Q: This site on a PaaI family thioesterase from a Dadabacteria bacterium mixes hydrophobic side chains with many acidic and a few basic ones, spread over strands and loops. How does a nanobody cover the greasy parts without stranding charges away from water?

The target is: MIKEVENVLSGFPGYNCFACGPHNEHGLRLKFFHDQETDEVFTTISTEEHFCGWPGIVHGGVQCALVDEVSFWAMFNETRKIAFTAKIEIAYMKKVPSGTILDVRAKIREIRGRRVEVDSVIRDEDGAELVSAAVTYVFPRKETLRQILGPELLSEEFLQYVRD

The starting nanobody, numbered sequentially along its chain, is: EVQLVESGGGLVQAGGSLRLSCAASGRIDIVFNLGWFRQAPGKERTFVARISTRKGKTYYADSVKGRFTISRDNAKNTVYLQMNSLKPEDTAIYYCAAFLGPTSTTNAAYWGQGTQVTVSS

In silico complex, binder last:
Amino acid sequence: MIKEVENVLSGFPGYNCFACGPHNEHGLRLKFFHDQETDEVFTTISTEEHFCGWPGIVHGGVQCALVDEVSFWAMFNETRKIAFTAKIEIAYMKKVPSGTILDVRAKIREIRGRRVEVDSVIRDEDGAELVSAAVTYVFPRKETLRQILGPELLSEEFLQYVRD
Amino acid sequence: EVQLVESGGGLVQAGGSLRLSCAASGRIDIVFNLGWFRQAPGKERTFVARISTRKGKTYYADSVKGRFTISRDNAKNTVYLQMNSLKPEDTAIYYCAAFLGPTSTTNAAYWGQGTQVTVSS
Repeated sequence: MIKEVENVLSGFPGYNCFACGPHNEHGLRLKFFHDQETDEVFTTISTEEHFCGWPGIVHGGVQCALVDEVSFWAMFNETRKIAFTAKIEIAYMKKVPSGTILDVRAKIREIRGRRVEVDSVIRDEDGAELVSAAVTYVFPRKETLRQILGPELLSEEFLQYVRD
Repeated sequence: EVQLVESGGGLVQAGGSLRLSCAASGRIDIVFNLGWFRQAPGKERTFVARISTRKGKTYYADSVKGRFTISRDNAKNTVYLQMNSLKPEDTAIYYCAAFLGPTSTTNAAYWGQGTQVTVSS
């Protein structure tokens, strides 16, 4: 069964994520889905020319943002807790031309303590692997989050997504 | 939340033609490929034809190349399978399927109810 992963964070004040913010007019506005049979989280996108690095080729940083975001939602779909990206290890195996229809998906490899390891891949329409990544997330403590985000985001509603 | 409804099945003599339709509704914006599969009595479901939703690229099983044509009407969100020169071995239940990723690396996420095609000698 395929279920949409609800972006419960998009309603918070100041939320304007480049990758998944639904109202970021300069962003990717990604939506995510969970395949309950494979336990993967995925999104589909075809990037426009203004996201290129070299002419006609999607910028490597945009490719990195894709694997980070799908990995975050794979982690969040399971844990329901906010985490910061601690490390991205990414391999650019084949070029990604602008306008290529991309399948971007991730699966949790391991949850250990306050760390989550997520594997992700970008494939083209034919299933060829273009990019692969391993992403590490760390659950911040409440005091660290308060210091970084400020007190206005620490409402009771927001704190339900913070791990003690 | 993609729904697929097939129509157009029936009984036809060998050498004849049928046109199957698959009406798609719901979250069609996330569908990578639409295709047709068939299941003969006592056999596993097998691939027939598919069309990609953005580029319109078509792909056919060897057993139907030159006889079957898949096409899509984007305005109606409908996929067609024109079946010509039908043979008794084409007798099967024909299913419409939707894929949310590459067909080589993902399973079909949504299936129609199927429509029976029977080809008599």

A: Every structure and every rise or fall in binding discussed here is a computed prediction, unconfirmed by measurement. At the start, binder Arg27 forms a salt bridge with target Glu4, binder Ile30 and Phe32 rest on target Phe33 and Ile101 respectively, and binder Leu100 lies against target Ile2 and Phe42. Each candidate is compared with the parent sequence, the best design up to that point.

Q: What does T106Y do in CDR3?

A: The predicted effect is negative. Binder Thr106 only grazes target Arg105, and with tyrosine there the complex has no reliable placement. A large ring may not fit where the small, branched threonine does.

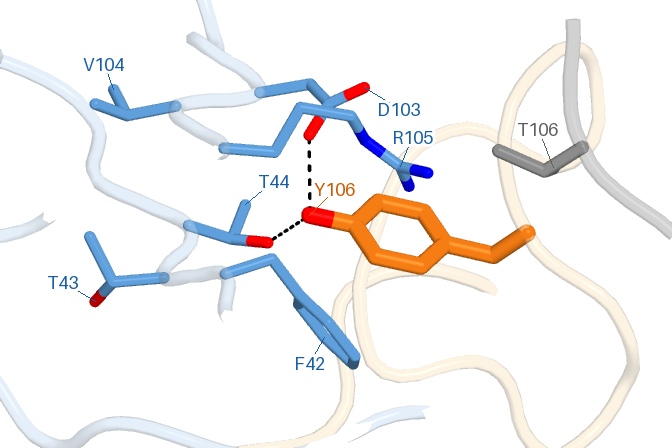
T106Y near target Phe42, Asp103 and Arg105, with the old side chain gray, the new one orange and target residues blue. The close-ups each come from a single predicted structure, whose polar contacts are dashed; the discussion ignores those that don't recur across predictions.

Q: And R27P/F32H/S104R, across CDR1 and CDR3?

A: That candidate scores below the parent sequence. Binder Arg27 has its salt bridge, Phe32 covers a patch including target Thr44 and Ile101, and Ser104 hydrogen-bonds to the backbone of target Asp126. With all three replaced, the binding geometry is uncertain, and no single mutation can be blamed.

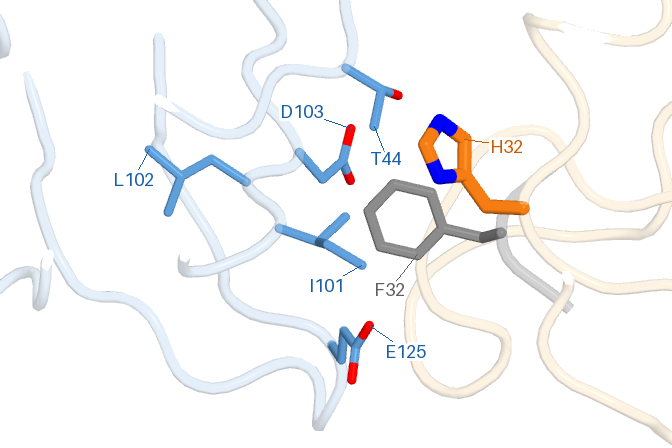
F32H beside target Thr44, Ile101, Leu102, Asp103 and Glu125.

Q: How does Y110K, at the end of CDR3, fare?

A: Predicted affinity is lower. Binder Tyr110 just brushes target Ile2, and the lysine variant finds no dependable pose. So faint a contact explains little, though the ring might support the loop itself.

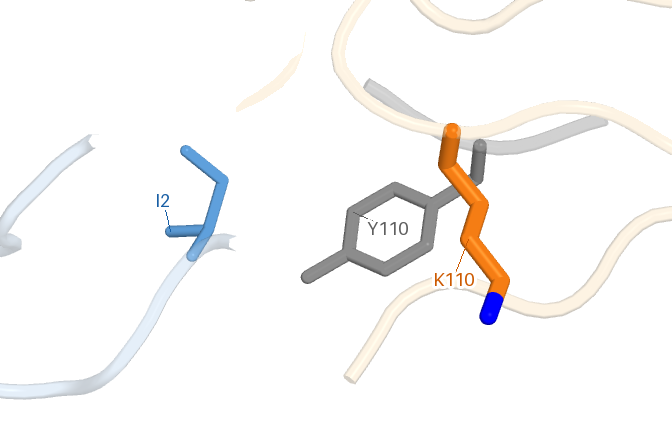
Y110K with target Ile2.

Q: What about G101K in CDR3?

A: It brings a predicted loss. Binder Gly101 sits at the edge of contact with target Asp103 and Arg105. Lysine could in principle pair with the aspartate, but no clear arrangement emerges, perhaps because it is too long for the space.

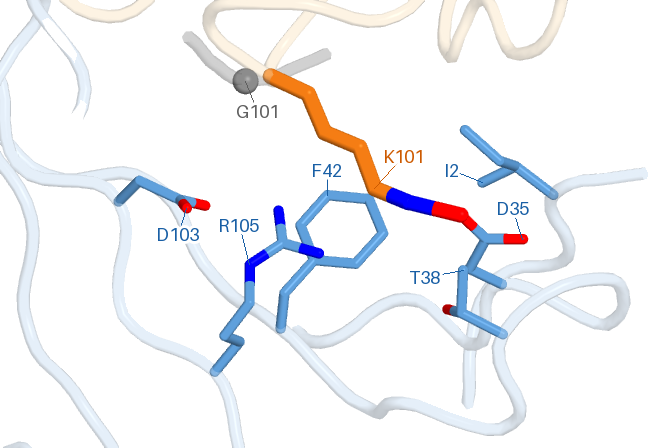
G101K among target residues including Phe42, Asp103 and Arg105.

Q: And G101L at the same position?

A: Leucine also scores below the parent sequence. Glycine's faint contacts give way to an unsettled complex. Since this side chain is uncharged, bulk is a plausible shared difficulty.

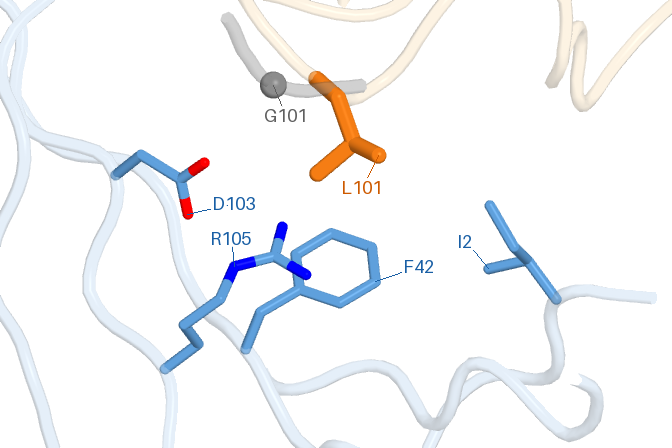
G101L with target Ile2, Phe42, Asp103 and Arg105.

Q: What happens with K55Y/K57L/Y110R, in CDR2 and CDR3?

A: The predicted effect is negative. Binder Lys55, Lys57 and Tyr110 lightly touch target Glu125, Asp126 and Ile2 respectively, and the variant cannot be placed with confidence. Removing two positive charges near an acidic loop may cost attraction, but the mutations are not separated here.

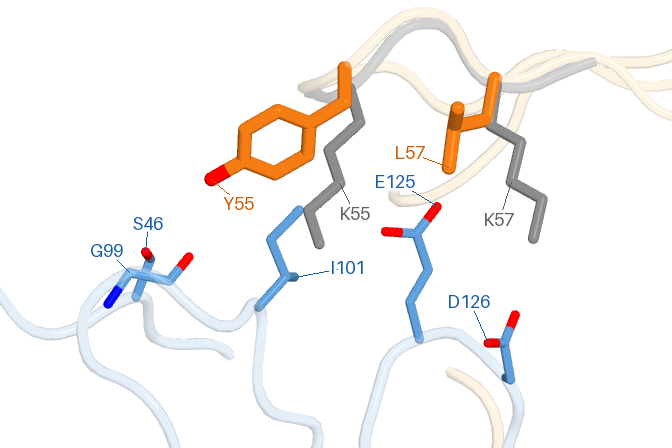
K55Y and K57L, laid onto the earlier design's pose, near target Ile101, Glu125 and Asp126.

Q: How does S52D in CDR2 compare?

A: Predicted affinity falls. Binder Ser52 hydrogen-bonds to target Glu125, whereas the aspartate variant has no trustworthy pose. Swapping a hydroxyl donor for a carboxylate probably turns attraction into repulsion.

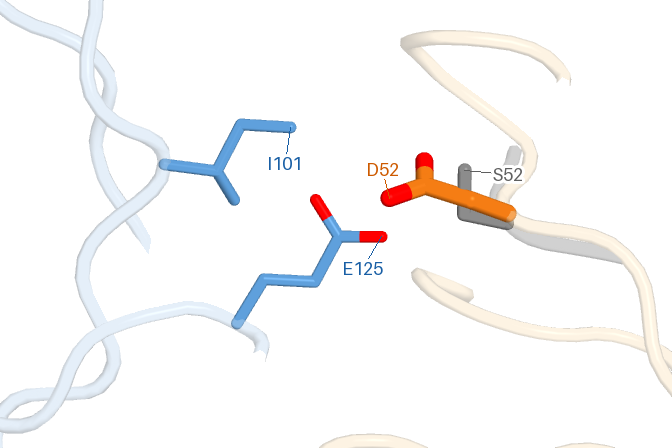
S52D, laid onto the earlier design's pose, with target Ile101 and Glu125.

Q: Back in CDR3, what does G101D do?

A: It gives a predicted loss. Where binder Gly101 skims target Asp103 and Arg105, aspartate leaves the docking unresolved. Any attraction to the arginine may be outweighed by crowding or by repulsion from the target's aspartate.

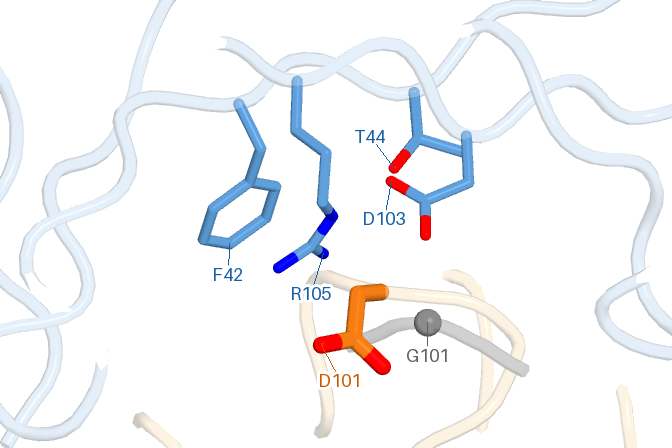
G101D with target Phe42, Thr44, Asp103 and Arg105.

Q: And G101S?

A: The predicted effect is positive, and this becomes the parent sequence. Unlike glycine, binder Ser101 lies against target Phe42 and hydrogen-bonds to target Asp103. A small, neutral donor seems to suit the space.

The pose also shifts. Binder Leu100 gains contact with target Phe33 and a backbone hydrogen bond to target Thr44, while binder Pro102 reaches target Ile101 and leaves target Gly127. Binder Phe32 loses target Asp103 and Glu125. The gain may therefore reflect the whole rearrangement.

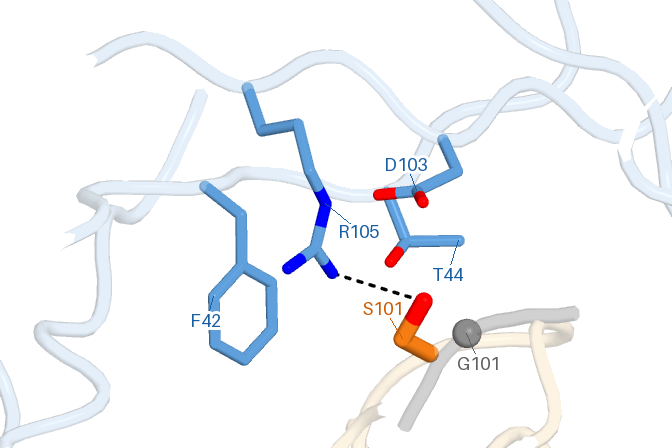
G101S with target Phe42, Thr44, Asp103 and Arg105.

Q: With Ser101 carried forward, what does the neighboring P102N do?

A: It causes a large predicted loss. Binder Pro102 nestles against target Ile101, Asp103 and Glu125, and asparagine yields no convincing complex. Proline offers both a nonpolar ring and a restrained backbone, so the mutation may remove packing and loop shape together.

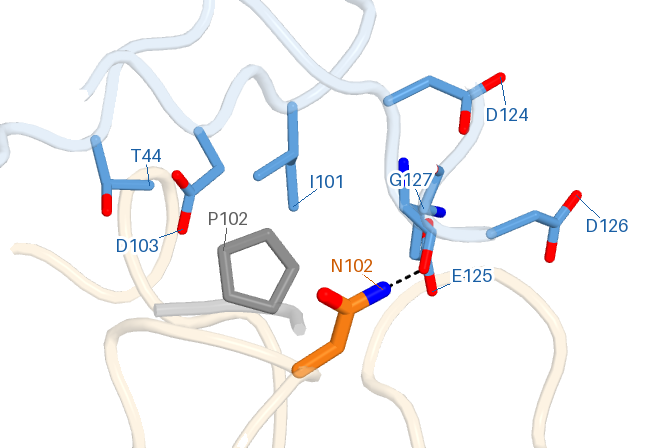
P102N among target residues including Ile101, Asp103 and Glu125.

Q: What about R27L in CDR1?

A: It scores below the parent sequence. Binder Arg27 pairs with target Glu4, despite the like charge of target Lys31 nearby, while leucine keeps no lasting contact. A hydrogen bond appears between binder Asn107 and target Asp35, but apparently does not replace the salt bridge.

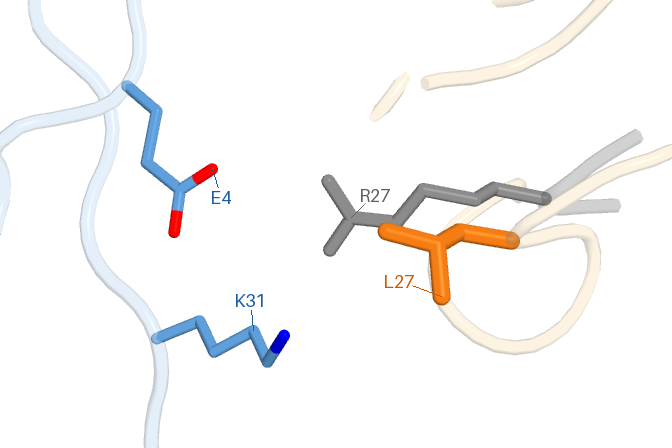
R27L with target Glu4 and Lys31.

Q: How does S101N fare in CDR3?

A: Predicted affinity is lower. Asparagine still touches target Phe42 but lacks serine's hydrogen bond to target Asp103. Binder Thr106 also loses its packing on target Phe42 and its hydrogen bond to target Arg105. Polarity alone seems insufficient, as the longer amide may disturb the local fit.

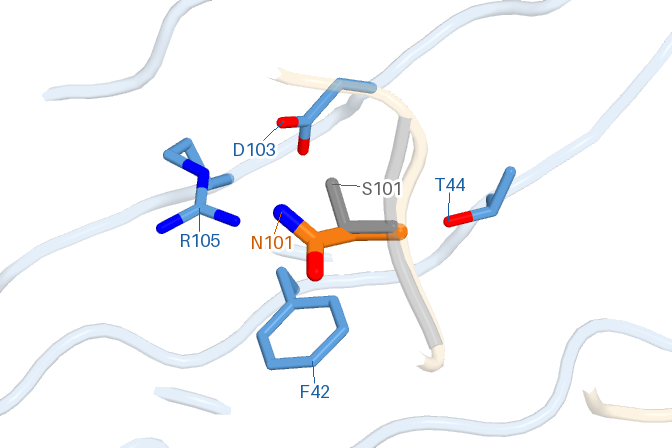
S101N with target Phe42, Thr44, Asp103 and Arg105.

Q: What does K55Y do by itself?

A: The predicted effect is strongly negative. In the current parent sequence, binder Lys55 lies along target Ile101, and with tyrosine the pose is undetermined. Lysine's flexible chain can pack while keeping a positive charge near the acidic loop, a combination the rigid, neutral ring presumably cannot match.

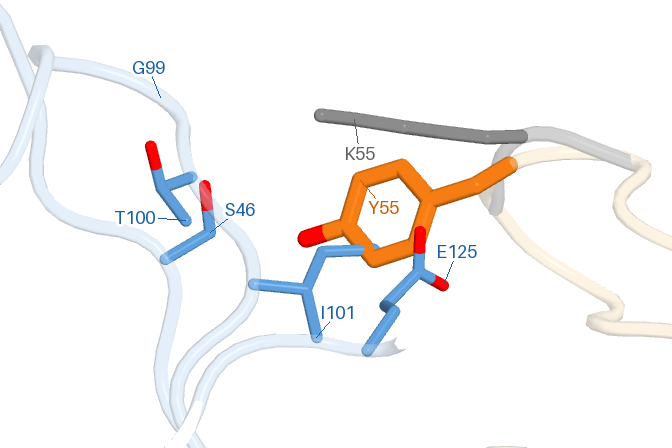
K55Y, laid onto the earlier design's pose, near target Gly99, Ile101 and Glu125.

Q: And Y59H, further along CDR2?

A: This candidate scores below the parent sequence. Neither tyrosine nor histidine holds a steady contact with the target, so any effect is presumably indirect. Binder Lys55 leaves target Ile101 and binder Thr106 leaves target Phe42 and Arg105, although binder Asn107 gains contacts with target Asp35 and Glu37.

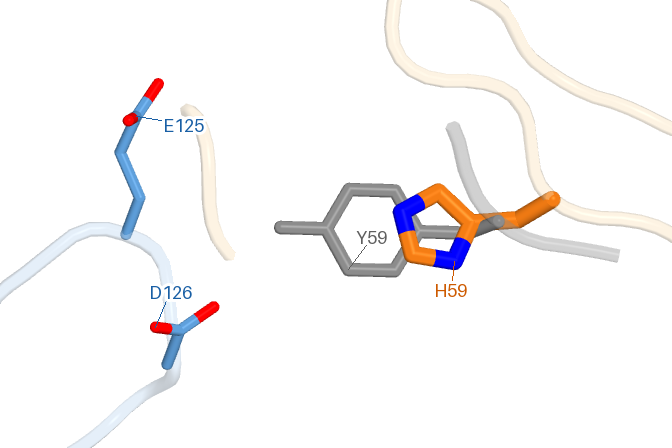
Y59H with target Glu125 and Asp126.

Q: What follows from K57N in the same loop?

A: A predicted loss follows. Binder Lys57 now forms a salt bridge with target Asp126, and the asparagine variant has no well-defined placement. A shorter, neutral side chain probably lacks both the reach and the charge for that partner.

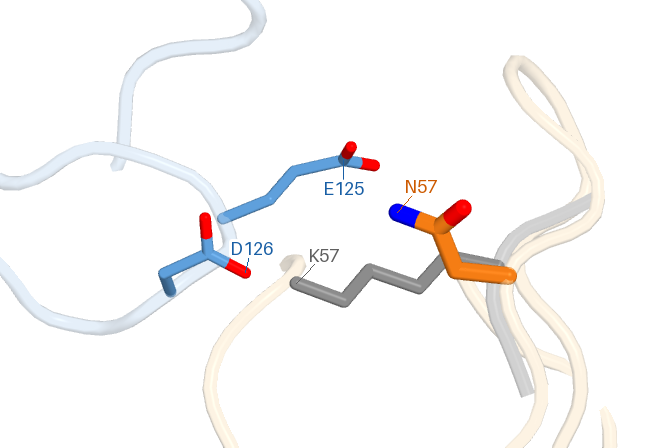
K57N with target Glu125 and Asp126.

Q: How does T103L in CDR3 compare?

A: Predicted affinity is higher, and the mutation joins the parent sequence. Binder Thr103 touches and hydrogen-bonds to target Asp103. Leucine gives up that bond but keeps the packing and extends it to target Arg123. Charged side chains have nonpolar stems, and covering them may be worth more here than the hydrogen bond.

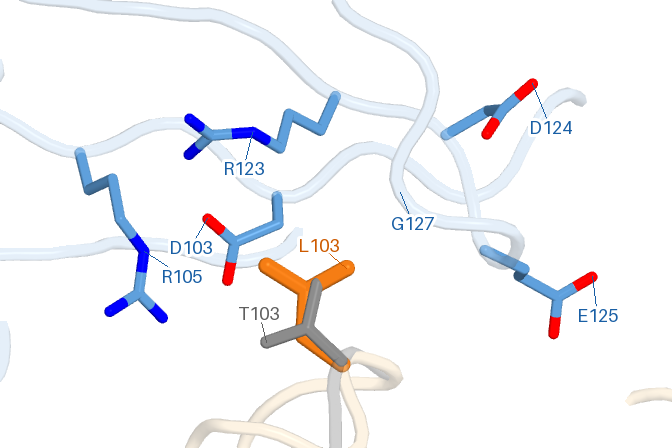
T103L among target residues including Asp103, Arg105 and Arg123.

Q: What about I30N in CDR1?

A: The predicted effect is negative. Binder Ile30 rests on target Phe33, whereas asparagine makes no persistent contact. Binder Lys55 gains a salt bridge with target Glu125, and binder Asn107 a hydrogen bond to target Asp35, yet these seem not to offset the lost hydrophobic packing.

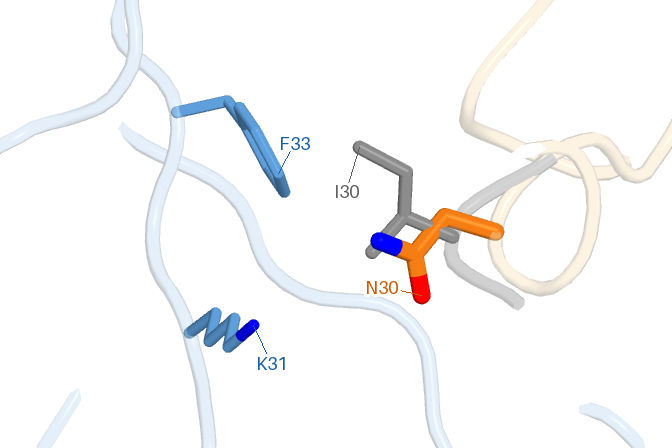
I30N with target Lys31 and Phe33.

Q: And D29N/F32Y/N107E, in CDR1 and CDR3?

A: Together they bring a predicted gain and are kept. Binder Tyr32 retains phenylalanine's packing on target Thr44 and Ile101 and adds a hydrogen bond to the Thr44 backbone. Binder Glu107 trades asparagine's hydrogen bond with target Glu37 for one to the backbone of target Met1, and touches target Ile2.

There are apparent costs. Binder Glu107 sits near the like charges of target Asp35 and Glu37, binder Asn29 loses aspartate's salt bridge with target Lys31 and keeps no stable contact, and binder Pro102 leaves target Thr44 and Asp103. The new backbone bonds may outweigh these, but no mutation can be credited individually.

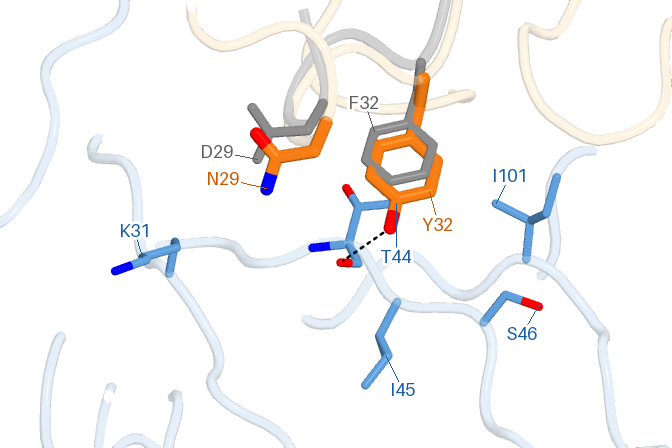
F32Y and D29N near target Lys31, Thr44 and Ile101.

Q: Which design is best overall?

A: The one carrying D29N/F32Y/G101S/T103L/N107E. Its predicted affinity is far higher than the starting nanobody's, and its interface is modelled with moderate confidence.

Its sequence is: EVQLVESGGGLVQAGGSLRLSCAASGRINIVYNLGWFRQAPGKERTFVARISTRKGKTYYADSVKGRFTISRDNAKNTVYLQMNSLKPEDTAIYYCAAFLSPLSTTEAAYWGQGTQVTVSS

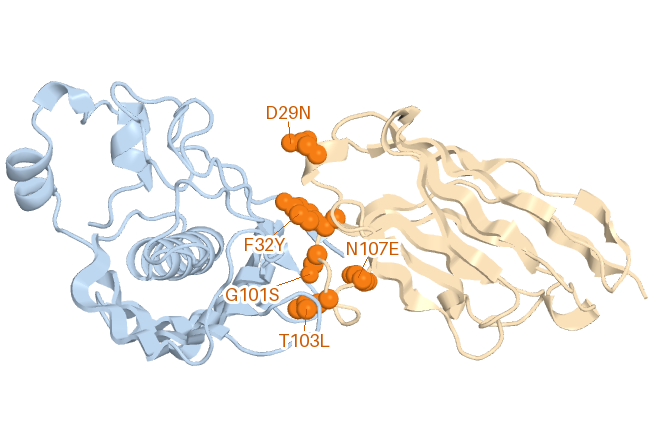
The whole final complex, with the target pale blue, the binder pale orange and side chains that differ from the start as orange spheres.

Q: What does this target want from a binder?

A: The predictions favor a closely fitted CDR3. Binder Leu100 covers target Phe33 and Phe42, a small hydroxyl at binder position 101 bonds to target Asp103, and binder Pro102 rests on target Ile101. Leucine at binder position 103 reaches target Arg123, while the compact binder Thr106 meets target Phe42 and Arg105.

In CDR1, they favor a hydrophobic residue at position 30 against target Phe33, and the best design has an aromatic ring at 32 over target Thr44 and Ile101. Around these, binder Arg27 and Lys57 supply positive charges for target Glu4 and Asp126, and binder Lys55 lies along target Ile101. Binder Tyr32 and Glu107 bond to the target's backbone, though they are supported only as part of a combination.

The predictions disfavor removing those positive charges, putting an acid at binder position 52 near target Glu125, placing anything larger than serine at 101 or a bulky ring at 106, and replacing binder Ile30 or Pro102 with a polar amide. They also favor keeping binder Tyr59 and Tyr110, even though these make little or no contact with the target.